# Tuning a nanobody against a DUF3175 domain-containing protein

Target, a DUF3175 domain-containing protein: MDLEPGVFIGTDPRKIALSLKHSADSSYRCKAGPFVSAMAMLNFYINRAGKHLSVQQREILEKAKDELRKLYGK

Starting nanobody, numbered sequentially along its chain: QVQLQESGGGLVQAGGSLRLSCAASGSISSDSANGWYRQAPGKQRELLASIGPGNLTFYADSVKDRFTISRDNAKNTVYLQINSLKPEDTAVYYCNSEMPRADGGGYDYWGQGTQVTVSS

A model of the two together, with the target as the first chain:
């Protein structure tokens, strides 16, 4: 699964979610399905970058979770 | 269930290098997160490196330029290359595997650890 460079440092939650959706949908090796894979990438980044994220970037990434749910009909 | 076993530890002189391996008994998928931790006697376990979905990697600041995490999902193995070793790197090194879920939950699996001892 190939991620766009700098996907997690963007400031538009919907663009982040669209990029993650594109990456997950393009992967034919995605065993858990594209939504779970995209959400897992986002959760992993937030959890590991956590204390190094600004308050603003963390909020953007949390909103990206909501946008991702909308894009997959969740 | 996933069982993890570390190997590659041992005694090494300062300035030396080791490659730690973590073999998994179950499949490591591209959706999982894997990490390497260490714990010195009397200290808290500390995260050194993580590799996750999309092969995203993260390193603790203290090891960023010296340690490299990688994995080979076909071999169900996670690696940690540890270079320019110092006596303060002496610790038990643990690998971990986390199977994240869409709801933010997950399951953690831990190995038994491998000892790394760095002599001056």
């Amino acid at each position: 699964m190939d991620l766009e460079p700098g996907v997690f440092i963007g400031t538009d939650p919907r663009k982040i979610a669209l990029s993650l959706k594109h990456s997950a949908d393009s992967s034919y090796r995605c065993k858990a399905g594209p939504f779970v894979s995209a959400m897992a990438m986002l959760n992993f980044y937030i959890n590991r970058a956590g204390k190094h994220l600004s308050v603003q970037q963390r909020e953007i990434l949390e909103k990206a979770k909501d946008e991702l749910r909308k894009l997959y009909g969740k | 269930q996933v069982q993890l076993q570390e190997s590659g530890g041992g005694l090494v002189q300062a300035g030396g290098s080791l490659r730690l391996s973590c073999a998994a008994s179950g499949s490591i998928s591209s959706d999982s997160a894997n990490g390497w931790y260490r714990q010195a006697p009397g200290k808290q376990r500390e995260l050194l490196a993580s590799i996750g979905p999309g092969n995203l990697t993260f390193y603790a600041d203290s090891v960023k330029d010296r340690f490299t995490i990688s994995r080979d999902n076909a071999k169900n193995t996670v690696y940690l290359q540890i270079n320019s070793l110092k006596p303060e790197d002496t610790a038990v090194y643990y690998c971990n595997s986390e199977m994240p879920r869409a709801d933010g939950g997950g399951y953690d699996y831990w190995g038994q650890g491998t000892q790394v001892t760095v002599s001056s």

All structures and binding effects described here come from computer prediction, not laboratory tests.

## The CDR3 loop

Should the binder adopt G106S, the target is predicted to be held more tightly. Neither glycine nor serine makes a lasting contact here, but the surroundings change. The binder's N96 gains a hydrogen bond to target R48, and its G104 backbone gains one to target N43. Meanwhile, binder D31 loses its bond to the target's A32 backbone, and binder L56 leaves target L3 and F8. Serine may act indirectly by restricting a flexible, glycine-rich loop. G106S is carried forward.

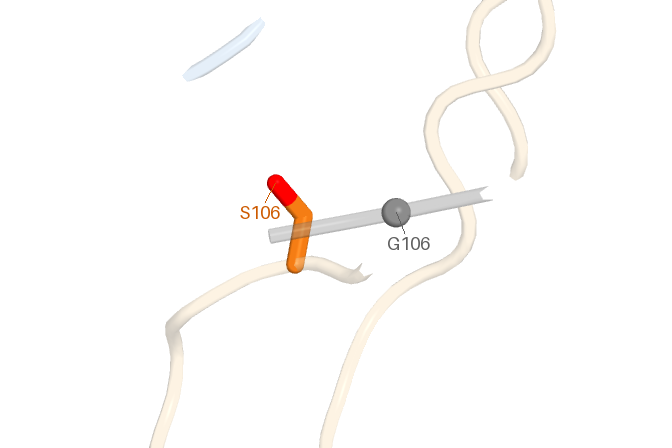
G106S, with the old side chain in gray and the new in orange; target residues, blue in these close-ups, are too distant to appear here. Throughout, dashed lines are the polar contacts of just the one model drawn; a bond that most other predictions lack is treated as absent in the text.

## CDR1 and CDR2 along the target's helical surface

Here is what A33S in CDR1 does to the binder: it sharply lowers predicted affinity. The alanine rests against target F44, whereas the serine variant has no reliable bound arrangement. A hydroxyl may be poorly suited to a spot where a methyl group meets an aromatic ring. Alanine stays.

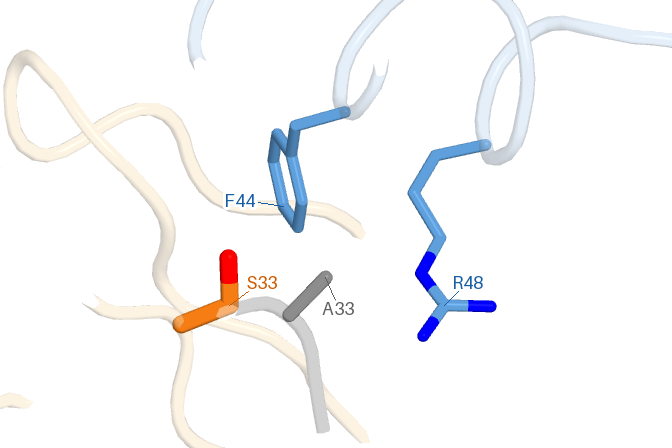
A33S beside target F44 and R48.

According to the model, G54T in CDR2 moves binding far below that of the best design so far. The glycine only grazes target M1 and M41, and with threonine the complex becomes uncertain. The loop may need a backbone shape that glycine adopts easily and a branched residue does not, so glycine is kept.

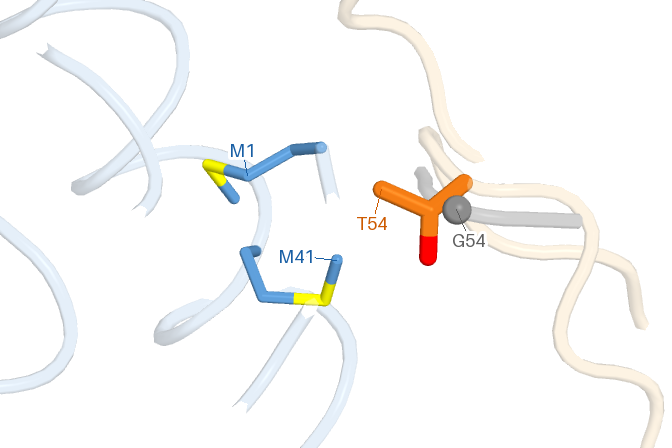
G54T near target M1 and M41, with the variant overlaid on the earlier design's pose.

With N34D in CDR1, the binder is expected to bind about as before. Both residues make only glancing contact with target R48. A negative charge near arginine looks attractive, but no salt bridge appears, and the mutation is set aside.

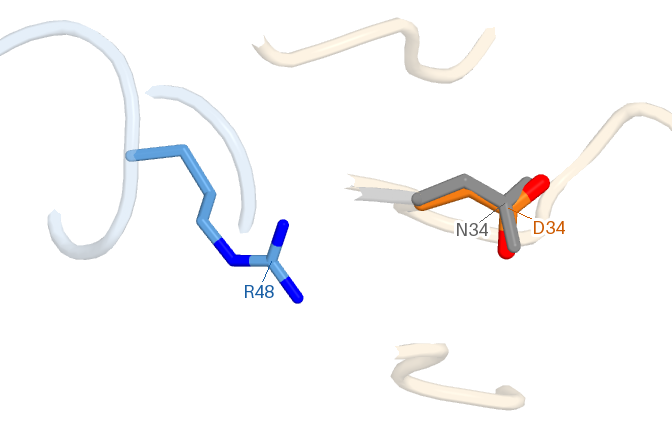
N34D near target R48.

If G52W is applied to CDR2, predicted binding goes down. Glycine hardly reaches target F44, while tryptophan lies against F44, Y45, R48 and A49, with the binder in a different pose. Accommodating the bulky double ring may cost more than the added contact returns. The mutation is dropped.

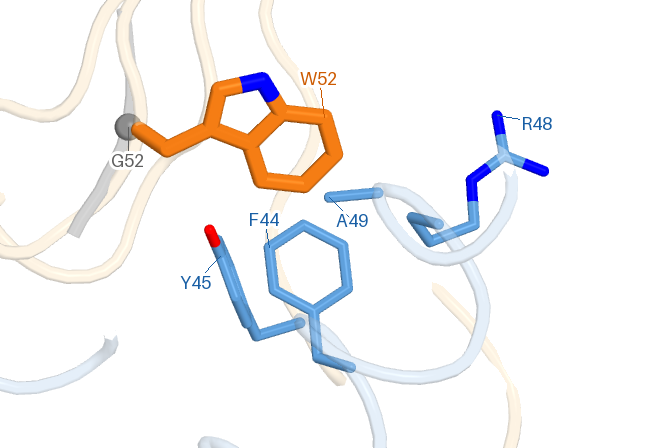
G52W with target F44, Y45, R48 and A49, with the old binder overlaid on the new pose.

Next door, I51L is likely a wash for binding. Isoleucine and leucine both just brush target F44, so reshaping this hydrophobic side chain offers the target little that is new. Isoleucine remains.

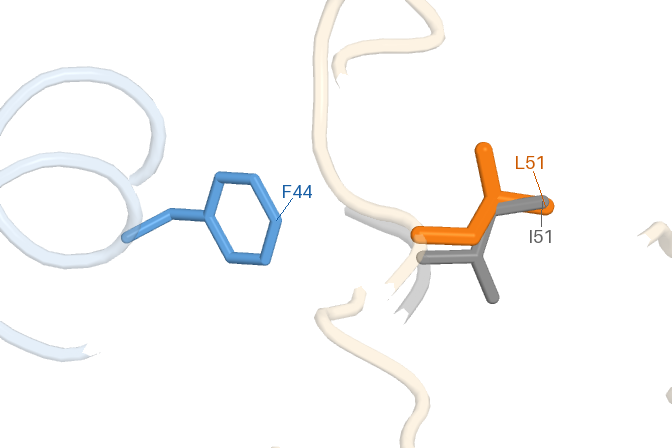
I51L near target F44.

## CDR3 and CDR2 around target A40 and F44

Should P100I be adopted in CDR3, the model expects a weaker hold on the target. Proline contacts target V36, and isoleucine extends that contact to M39, A40 and N43. Target N43 also changes hydrogen-bond partners, from the binder's G104 backbone to its E98. The wider contact may not make up for losing proline's control of the loop's shape. Proline is retained.

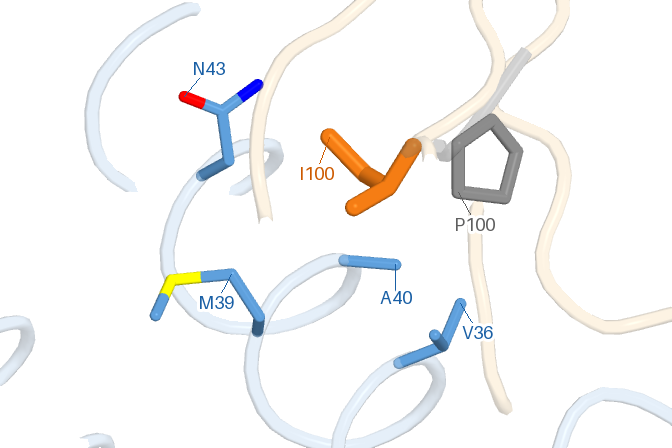
P100I with target V36, M39, A40 and N43.

In CDR2, what P53I does is cut predicted affinity steeply. The proline nestles against target A40, M41 and F44, but the isoleucine variant finds no dependable placement. Hydrophobicity alone seems insufficient, which suggests that the ring's compact shape or backbone constraint matters. The mutation is rejected.

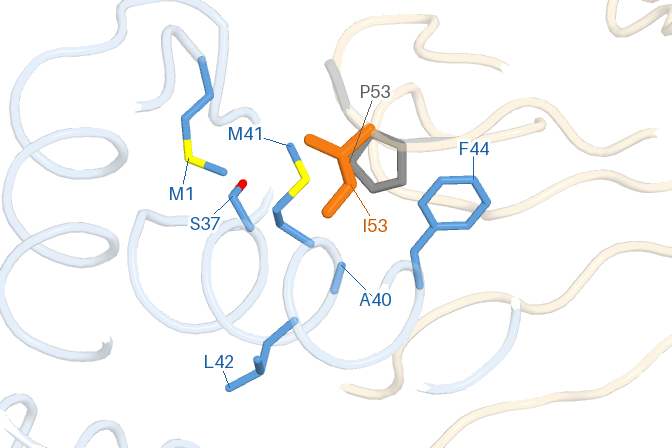
P53I among target residues including A40, M41 and F44, with the variant overlaid on the earlier design's pose.

After E98W in CDR3, modelled binding falls a long way. The glutamate forms a salt bridge with target R48, and with tryptophan no convincing complex emerges. The mutation removes a charge partner and adds bulk at once, and either could be responsible. Glutamate stays.

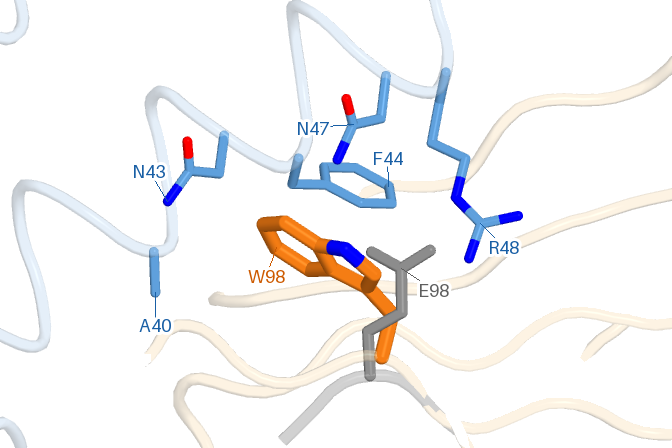
E98W near target A40, N43, F44, N47 and R48, with the variant overlaid on the earlier design's pose.

## Positions around target R48 and V36

Carrying F58L in CDR2, the binder is predicted to bind more readily. Phenylalanine touches target F44, Y45, R48 and A49, while leucine keeps only F44 and R48. Elsewhere, the binder's framework residue L47 comes against target R48, and its D103 backbone forms a hydrogen bond with target R69. A smaller hydrophobic side chain may let the rest of the binder settle more comfortably. F58L joins G106S in the best design so far.

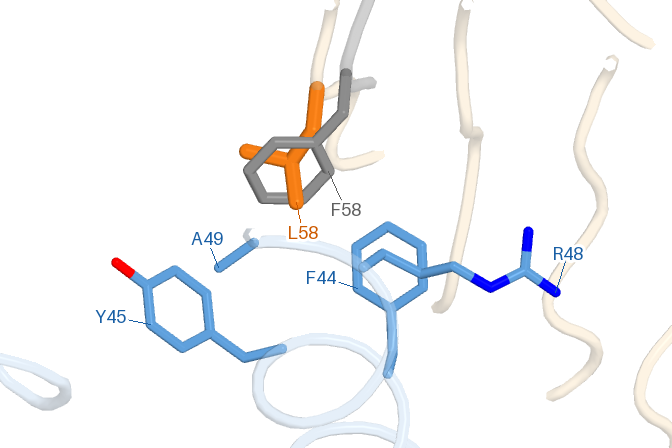
F58L with target F44, Y45, R48 and A49.

If R101K is introduced in CDR3, computed binding stays about level. Arginine and lysine share a positive charge, and each only skims target V36, so little changes at the interface. The mutation is not kept.

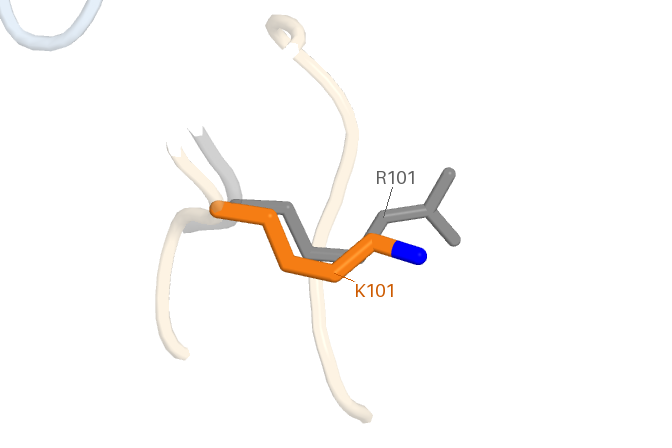
R101K, with no target residue near enough to be drawn.

P53T in CDR2 is likely a major setback for binding. As with isoleucine, the model can no longer place the binder reliably once the proline against target A40, M41 and F44 is gone. Both a polar and a nonpolar replacement fare badly, which points to proline's geometry, although both also branch close to the backbone and may simply fit poorly. Proline stays.

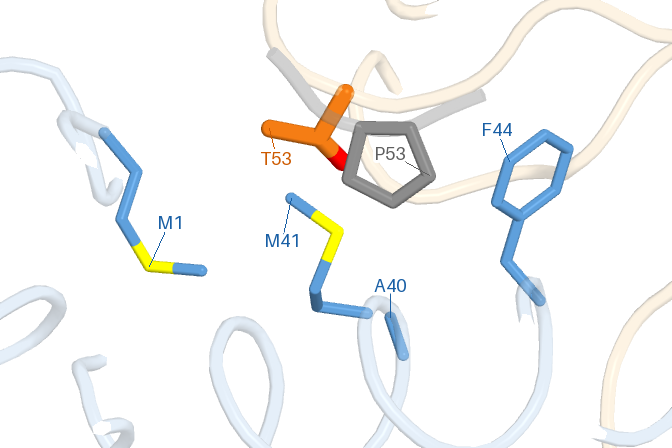
P53T near target M1, A40, M41 and F44, with the variant overlaid on the earlier design's pose.

Should CDR3 take on A102S, the predicted grip is about as tight as before. Either residue has only marginal contact with target F35 and V36. A hydroxyl seems easier to tolerate at this fringe than at binder position 33, but it brings no clear benefit and is left out.

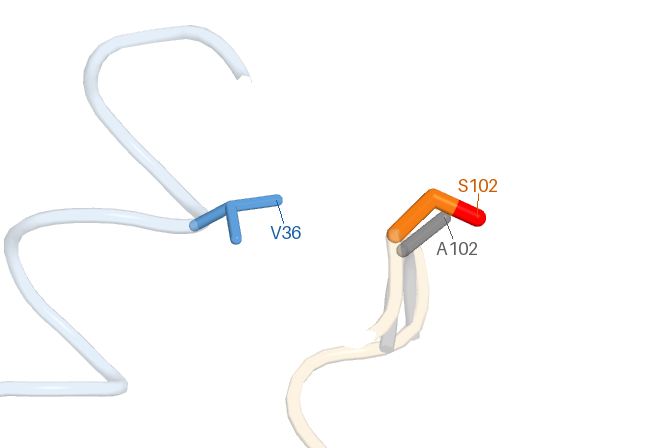
A102S near target V36.

## CDR2 and CDR1 at target F44 and R48

Here is the predicted effect of S50E in CDR2: affinity drops sharply. The serine sits against target F44 and R48 and forms a hydrogen bond with R48. Glutamate could in principle pair with that arginine, yet the variant yields no trustworthy pose. The longer, charged side chain may be too large for the space, or too near the binder's E98, which already pairs with R48. Serine is retained.

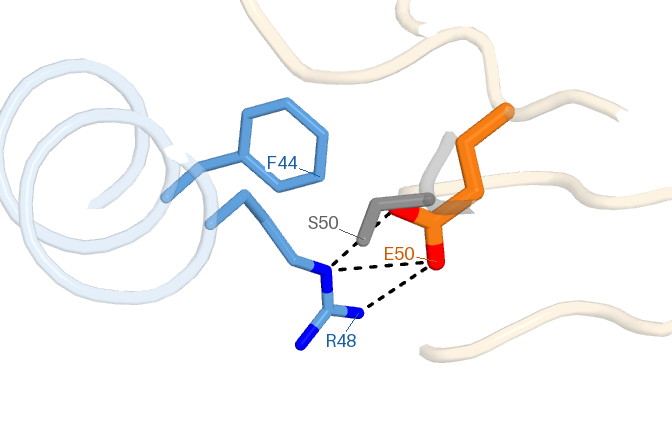
S50E beside target F44 and R48.

Per the model, G52F in CDR2 lifts binding far above that of the best design so far. Where glycine only grazes target F44, phenylalanine presses against L3, F44, Y45 and R48. The pose shifts: binder S30 gains hydrogen bonds to the target's M1 backbone, and binder A33 reaches target R48. In exchange, binder S50 loses its packing against target F44 and R48, and binder P53 leaves target A40.

The single ring plausibly fills this partly aromatic patch without the larger disturbance seen with tryptophan. The comparison is imperfect, however, because tryptophan was tried before F58L was in place. G52F is carried forward.

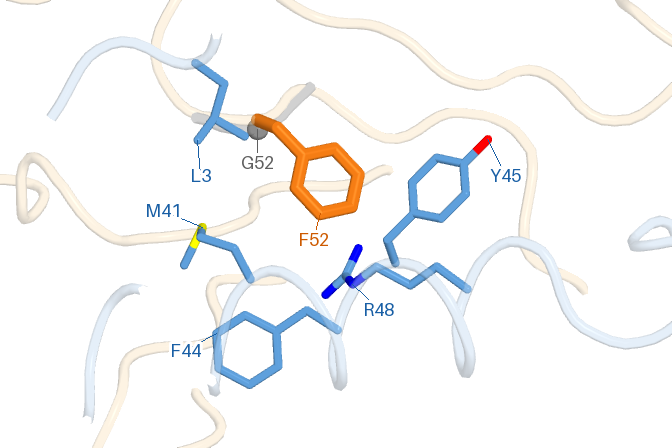
G52F with target L3, M41, F44, Y45 and R48, with the old binder overlaid on the new pose.

With A33T in CDR1, the binder is expected to bind far less readily. The alanine now lies against both target F44 and R48, and threonine, like serine earlier, leaves the bound arrangement unresolved. Both add size and a hydroxyl, so this spot seems to suit a small nonpolar residue. Alanine stays.

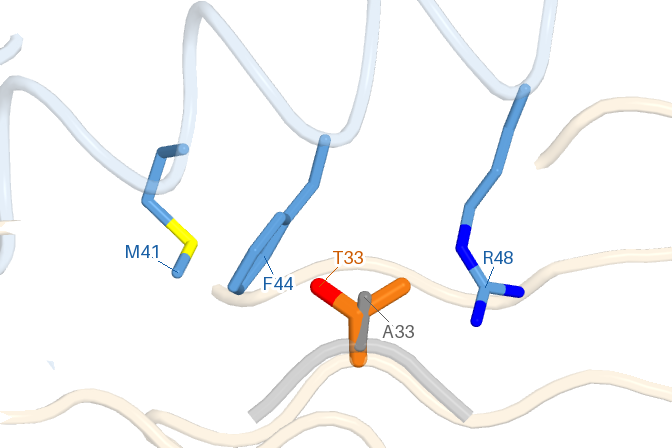
A33T near target M41, F44 and R48, with the variant overlaid on the earlier design's pose.

## The glycine stretch of CDR3

If G105S is applied, predicted binding stays roughly flat. Neither residue holds a stable contact with the target, although binder P100 gains one with target A32. The contacts do not explain why serine helps at position 106 and makes little difference here. The mutation is not adopted.

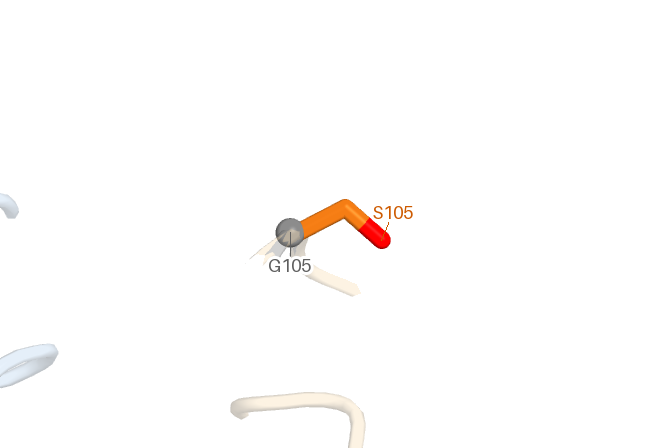
G105S, with no target residue close enough to be shown.

## What this target wants from a binder

The best design overall combines G52F, F58L and G106S. It is predicted to bind far better than the starting nanobody, and its interface is modelled with confidence.

Final sequence: QVQLQESGGGLVQAGGSLRLSCAASGSISSDSANGWYRQAPGKQRELLASIFPGNLTLYADSVKDRFTISRDNAKNTVYLQINSLKPEDTAVYYCNSEMPRADGGSYDYWGQGTQVTVSS

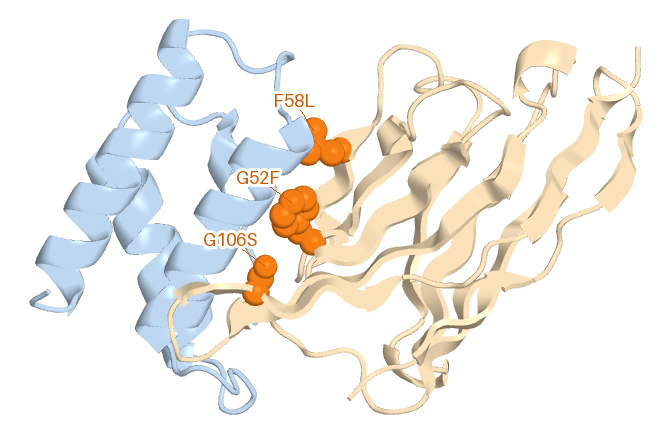
The final complex, with the target in pale blue, the binder in pale orange and side chains that differ from the start as orange spheres.

The predictions favor an interface centered on the target's helical residues F44 and R48. In the final model, target F44 is covered by binder A33, F52, E98, P100 and S106. Target R48 takes a salt bridge from binder E98 and hydrogen bonds from S50 and N96, while binder A33, L47, F52 and L58 lie against it. Toward the edges, binder P53 meets target M1, L3 and M41, binder L56 meets target F8, and binder S30 and D31 form hydrogen bonds with the target's M1 backbone and S37, respectively.

On the binder, the model prefers closely fitted side chains: small residues at 33 and 50, a single aromatic ring at 52, leucine at 58 and an acid at 98. It also favors residues that may set loop shape, namely prolines at 53 and 100, glycine at 54 and serine at 106. The conservative mutations tried at 34, 51, 101, 102 and 105 make little predicted difference.

The predictions argue against a hydroxyl at 33, glutamate at 50, tryptophan at 52 or 98, and branched replacements for those prolines or G54. They also caution against judging a side chain by its reach alone: G52W and P100I touch more of the target yet weaken modelled binding, while F58L initially touches less and strengthens it.